Side-chain edits at the interface of an antibody Fv with a DUF1905 protein

The target was a DUF1905 domain-containing protein from an unclassified Sphingomonas. The site comprised a set of strands with their adjoining loops and a helical segment.

Target sequence: MTDSDDPTHEFETALWRWTPEPPAKGSWHFVTIDGEAADAIRALGFERRMLGGARGFGAVRLRASVNGVPFETSAFPQKESGGYLLPVKAAVRKAAGVGEGDLVTIGLWA

Starting Fv sequence: VH: QVQLQESGPGLVKPSETLSLTCTVSGGSISGYTWSWIRQPPGKGLEWIGYIFLSEMTLYNPSLRSRVTISVDTSKNQFSLKLSSVTAADTAVYYCARTLSPYNGNRDGEAIWGQGTMVTVSS VL: DIQMTQSPSSLSASVGDRVTITCQASQDIGNYLNWYQQKPGKAPKLLIYDATKLQTGVPSRFSGSGSGTDFTFTISSLQPEDIATYYCQQDEWEPYTFGLGTKVDIK

The target's strands carried the aromatic residues Trp18, Trp28, Phe30 and Phe76, and the site also included the basic Arg61, Lys89 and Arg93. Numbering is sequential along each chain. Binder residues are marked heavy or light, and all others belong to the target.

Every structure and binding effect was computed, and none was measured. Each step edited the parent sequence, meaning the best design up to that point, and edits were carried forward only where stated.

1. Heavy Y102G removed a CDR-H3 ring that lay against Trp28, Pro87 and Lys89. When binding was examined, the predicted result was a loss relative to the parent sequence. The variant could not be placed reliably on the target. Glycine probably sacrificed the packing and made the loop more flexible.

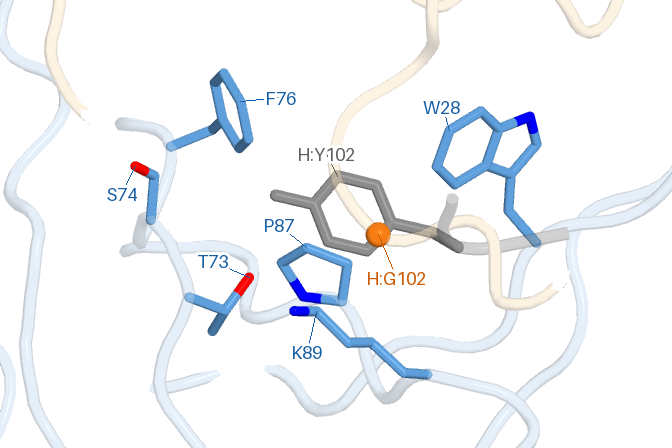
Heavy Y102G near target Trp28, Pro87 and Lys89, with the old side chain gray, the new residue orange and target residues blue. These views use one predicted model apiece and draw its polar contacts as dashes; only those that persist from model to model count as bonds in the text.

2. Heavy Y32R, E55R and S100W were combined. The CDR-H1 tyrosine had contacted Ala24 and the Lys25 backbone, the CDR-H2 glutamate had paired with Lys79, and the CDR-H3 serine had hydrogen-bonded to Trp28. The edits rendered the binder far less potent in the prediction, with no dependable binding geometry. Charge reversal near Lys79 or crowding at Trp28 may have contributed, but neither was isolated.

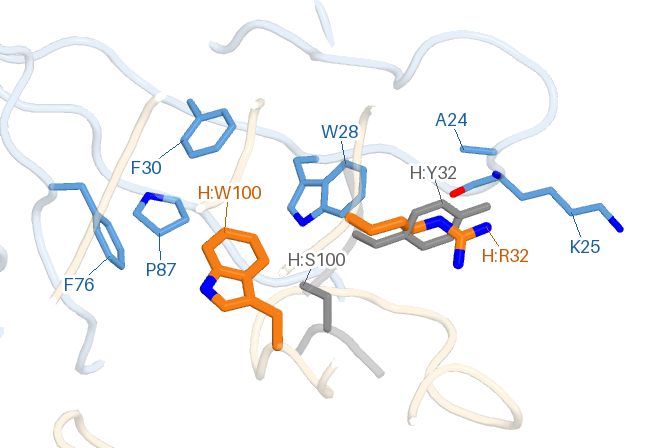
Heavy S100W and Y32R near target Ala24, Lys25 and Trp28.

3. Heavy F52I and Y59S accompanied light Y32W. In CDR-H2, heavy Phe52 had rested on Trp28, Phe30 and Phe76, while heavy Tyr59 grazed Gly56. Light Tyr32 in CDR-L1 had hydrogen-bonded to the Ala91 backbone. The computed verdict was reduced binding. The new contacts were uncertain, and poorer packing on the aromatic patch was only one possible cause.

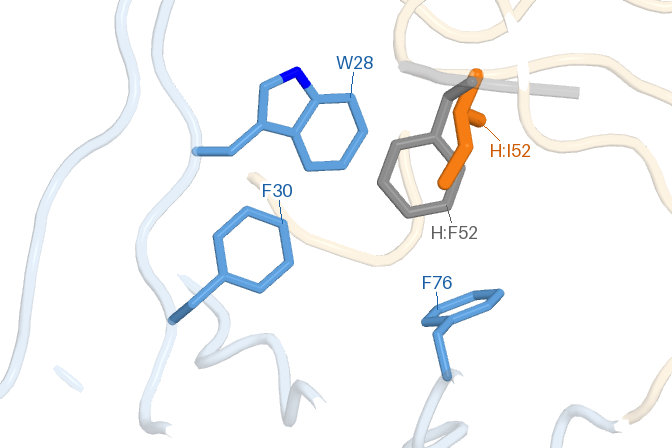
Heavy F52I near target Trp28, Phe30 and Phe76.

4. Heavy N103E replaced a CDR-H3 asparagine that touched Gly26 and hydrogen-bonded to the Ser27 backbone. The variant's predicted affinity seemed about the same as that of the parent sequence. Glutamate lay against Ala90 instead, suggesting that the original contacts were dispensable or that the new one compensated.

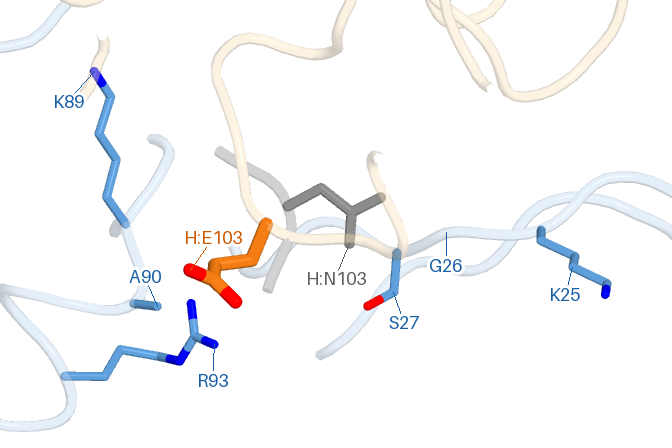
Heavy N103E near target Gly26, Ser27 and Ala90.

5. Heavy F52Y added a hydroxyl to the ring that met Trp28, Phe30 and Phe76. With this edit applied, contact with the target was expected to weaken. No reliable complex emerged. A buried hydroxyl needs room and a hydrogen-bond partner, and this largely nonpolar patch may have offered neither.

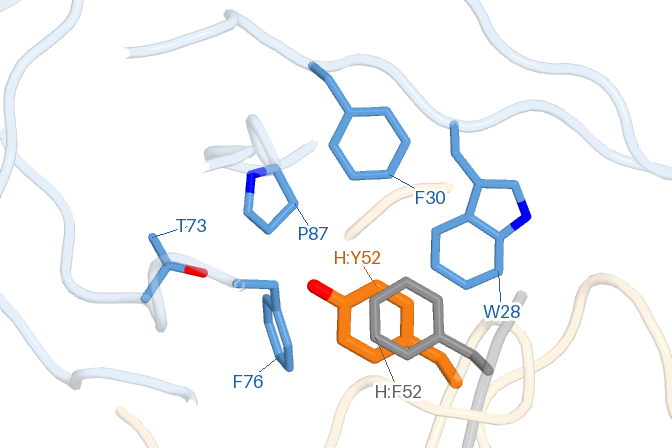
Heavy F52Y near target Trp28, Phe30 and Phe76.

6. Heavy Y50H, F52I and L53S altered CDR-H2, where the tyrosine had brushed Phe76, the phenylalanine had covered the aromatic patch, and the leucine had met Trp18 and Phe30. Set against the parent sequence, the variant was inferior in modelled binding. Its placement was unresolved. The edits plausibly removed too much hydrophobic surface between them.

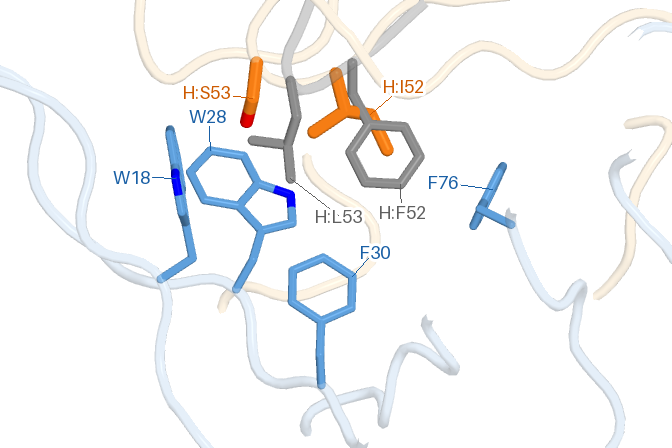
Heavy F52I and L53S near target Trp18, Trp28, Phe30 and Phe76.

7. Heavy T57I changed a CDR-H2 residue in marginal contact with Phe57, Ala59 and Phe76. Examination of predicted binding showed approximate parity with the parent sequence. Isoleucine only skimmed Phe57, and a hydrogen bond to Trp28 passed from heavy Ser100 to the heavy Pro101 backbone. The position appeared too peripheral to reward added hydrophobicity.

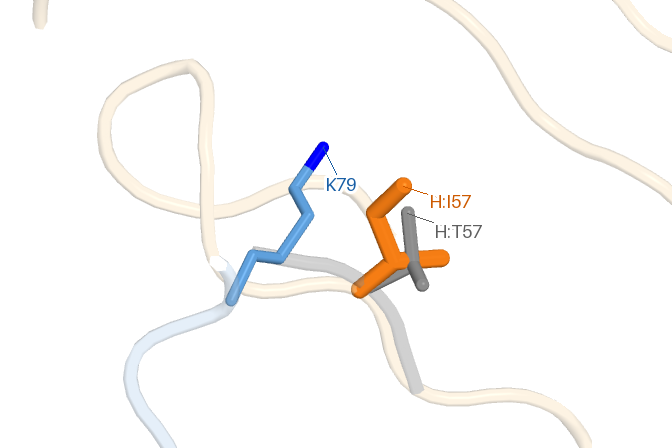
Heavy T57I near target Lys79, with the old binder laid onto the new pose.

8. Heavy G104D placed a carboxylate where a CDR-H3 glycine had scarcely reached Ala90. The edit was predicted to render the binder far more potent, and it was carried forward. Aspartate formed a salt bridge with Arg93 and hydrogen bonds to Ser27 and His29. It also nestled against Ser27, and their backbones hydrogen-bonded. The Trp28 hydrogen bond again moved from heavy Ser100 to heavy Pro101. The gain probably arose because a short acidic side chain suited polar and basic groups that glycine had left unengaged.

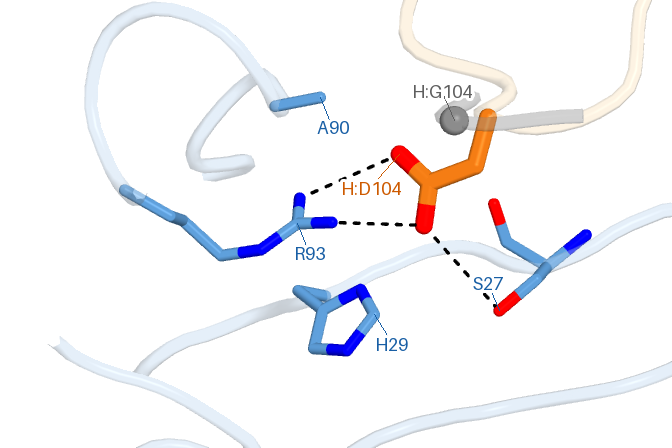
Heavy G104D near target Ser27, His29 and Arg93.

9. Light W93K replaced a CDR-L3 tryptophan that leaned on Arg61 and Glu72. The predicted verdict was essentially unchanged binding. Lysine lay against Arg61 despite their like charges, while heavy Leu53 lost contact with Trp28 and heavy Met56 with Phe30. This tolerance suggested that the indole contributed little.

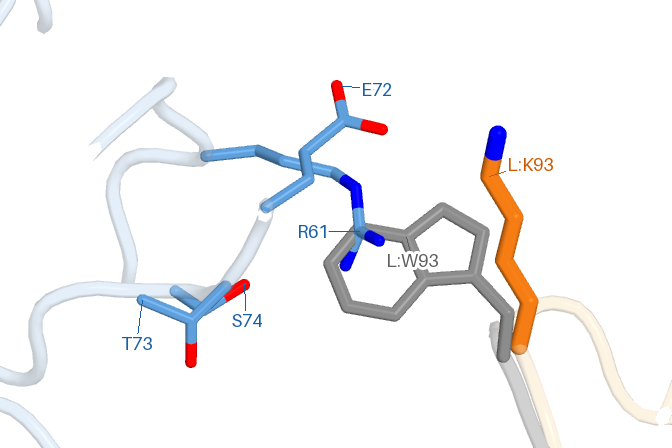
Light W93K near target Arg61 and Glu72.

10. Heavy P101H changed the CDR-H3 proline whose backbone hydrogen-bonded to Trp28. Compared with that of the parent sequence, computed affinity appeared lower. Histidine settled against Lys89, but the hydrogen bond disappeared, as did the packing of heavy Tyr102 on Lys89 and heavy Met56 on Phe30. The larger ring may have displaced its neighbours.

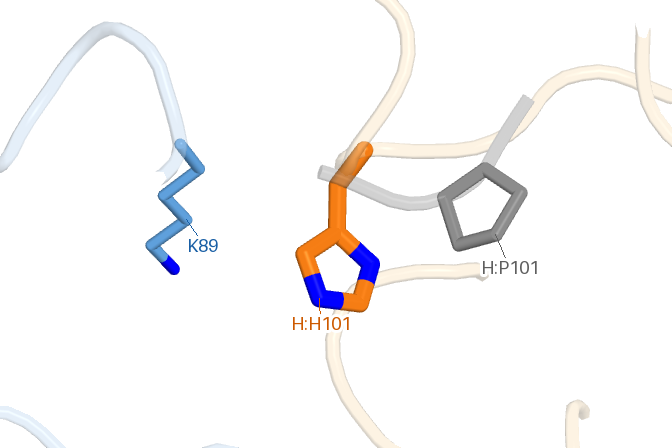
Heavy P101H near target Lys89, with the old binder laid onto the new pose.

11. Heavy Y32H and light Y32F changed tyrosines that respectively rested on Ala24 and grazed Lys89. Once both were applied, binding was expected to weaken greatly. Histidine made only glancing contact with Ala24, Lys25 and Trp28, phenylalanine still grazed Lys89, and heavy Phe52 gained packing on Phe30. These modest shifts did not explain so large a loss.

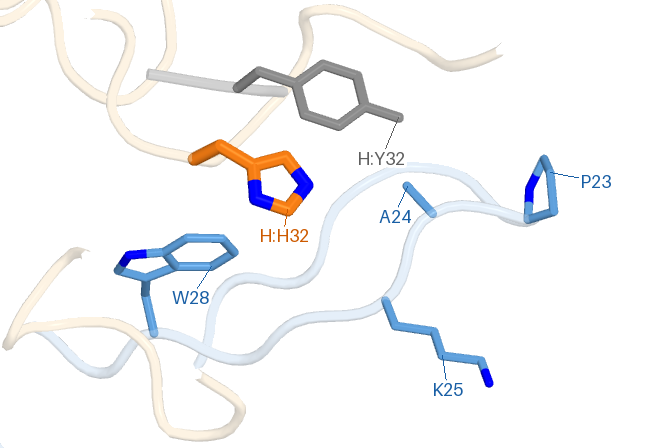
Heavy Y32H near target Ala24, Lys25 and Trp28.

12. Heavy F52M replaced the ring lying on Trp28 and Phe76, and light G30D replaced a CDR-L1 glycine without a consistent target contact. Set against the parent sequence, the variant was superior in predicted binding, and both edits were kept. Methionine retained the ring's partners, and aspartate just reached Ala91. Heavy Tyr50 gained packing on Phe76 and heavy Tyr102 on Trp28, while heavy Pro101 exchanged its Trp28 hydrogen bond for contact with Lys89. A flexible, unbranched, nonpolar side chain may have let the interface settle, although neither edit was tested alone.

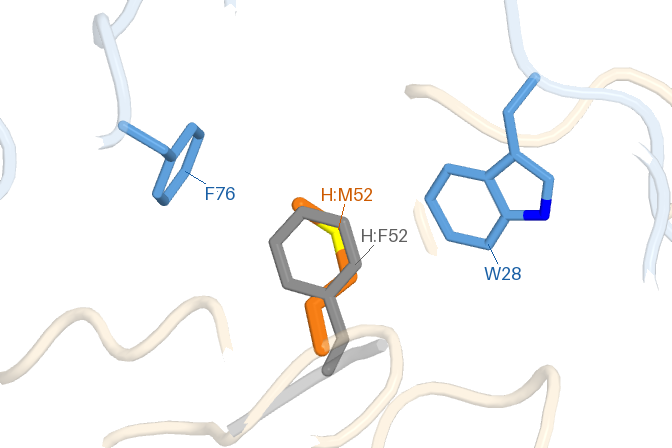
Heavy F52M near target Trp28 and Phe76.

13. Heavy Y50I, P101W and D104W replaced, respectively, a contact with Phe76, a contact with Lys89, and the polar network around Ser27, His29 and Arg93. The computed result was a large loss of binding relative to the parent sequence. No trustworthy arrangement was obtained. Removing the aspartate was a likely contributor, given step 8, and the tryptophans may also have crowded CDR-H3.

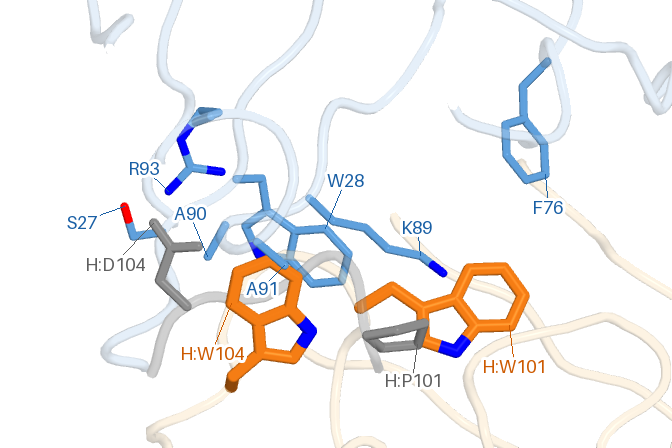
Heavy D104W and P101W near target Ser27, Lys89 and Arg93, with the variant laid onto the earlier design's pose.

14. Heavy L53M, P101D and N103S came together. Leucine had contacted Trp18, Trp28 and Phe30, proline had met Lys89, and asparagine had touched Gly26 and Trp28 while bonding to the Ser27 backbone. The edits rendered the modelled binder far less potent. Aspartate formed a salt bridge with Lys89, but methionine lost Trp28, serine kept only Trp28, and heavy Asn105 lost its hydrogen bond to the Lys25 backbone. The new charge pair apparently could not offset the reduced packing and looser hold on the target loop.

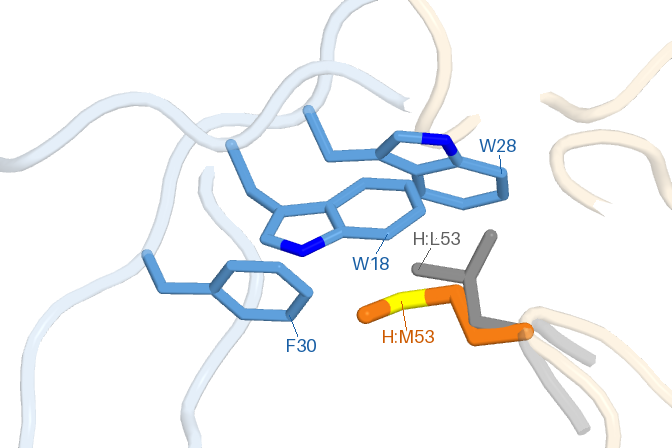
Heavy L53M near target Trp18, Trp28 and Phe30.

15. Heavy S100N and P101T accompanied light W93D. Serine had lain against Trp28, proline against Lys89, and tryptophan against Arg61, Glu72 and Thr73. The predicted verdict was improved binding, and all three edits were retained. Asparagine only brushed Trp28, threonine hydrogen-bonded to Lys89, and aspartate formed a salt bridge with Arg61. Heavy Tyr102 gained a hydrogen bond to Thr73 but left Trp28 and Lys89, and heavy Tyr50 lost its packing on Phe76. The polar pairings may have outweighed the lost packing, though no single edit could be credited.

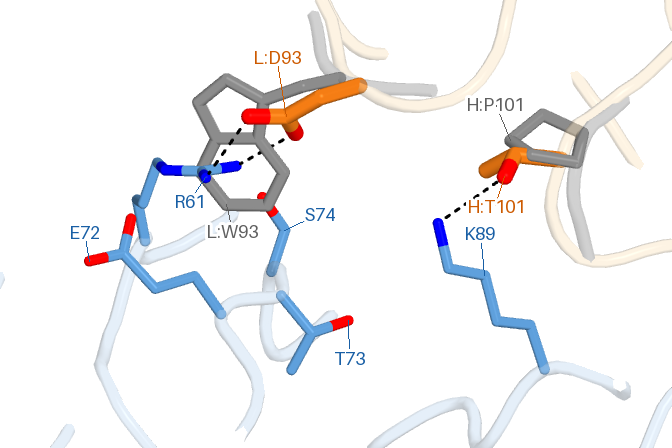
Light W93D and heavy P101T near target Arg61, Thr73 and Lys89.

16. Heavy Y32H was joined by light Y32K and E92L. Heavy Tyr32 had rested on Ala24, light Tyr32 had skimmed Lys89 and Ala91, and light Glu92 in CDR-L3 had held Lys89 through a salt bridge and a backbone hydrogen bond. With these edits, binding was expected to persist roughly unchanged. Histidine stayed on Ala24, lysine found no lasting partner, and leucine hardly reached Lys89. The salt bridge thus seemed dispensable, and histidine was tolerated here despite featuring in the loss at step 11.

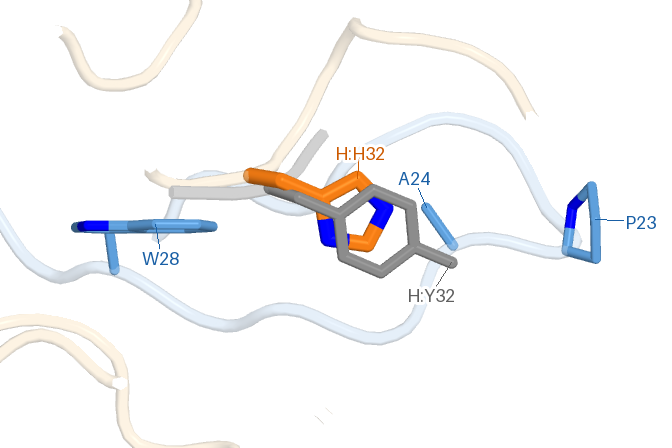
Heavy Y32H near target Pro23, Ala24 and Trp28.

The best design was that of step 15, carrying heavy F52M, S100N, P101T and G104D with light G30D and W93D. It was predicted to bind far better than the starting Fv, and its interface was modelled with confidence.

Final sequence: VH: QVQLQESGPGLVKPSETLSLTCTVSGGSISGYTWSWIRQPPGKGLEWIGYIMLSEMTLYNPSLRSRVTISVDTSKNQFSLKLSSVTAADTAVYYCARTLNTYNDNRDGEAIWGQGTMVTVSS VL: DIQMTQSPSSLSASVGDRVTITCQASQDIDNYLNWYQQKPGKAPKLLIYDATKLQTGVPSRFSGSGSGTDFTFTISSLQPEDIATYYCQQDEDEPYTFGLGTKVDIK

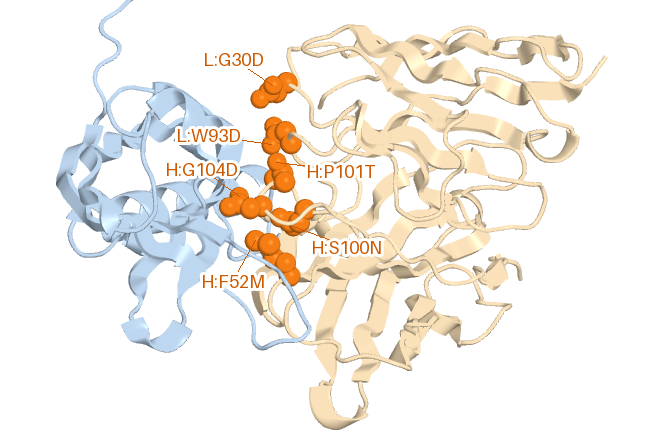
The whole final complex, with the target pale blue, the binder pale orange and side chains that differ from the start as orange spheres.

Overall, the predictions favored an interface carried by CDR-H2 and CDR-H3. Nonpolar side chains at heavy 52, 53, 56 and 58, together with the ring of heavy Tyr102, covered the target's aromatic patch. Aspartate at heavy 104, facing Ser27, His29 and Arg93, gave the clearest single gain, and asparagines at heavy 103 and 105 held the target loop's backbone. Threonine at heavy 101 and aspartate at light 93 complemented Lys89 and Arg61, although they were supported only in combination. The predictions disfavored glycine at heavy 102, tyrosine at heavy 52 and histidine at heavy 101, as well as combinations that put tryptophan into CDR-H3 or stripped hydrophobic surface from CDR-H2.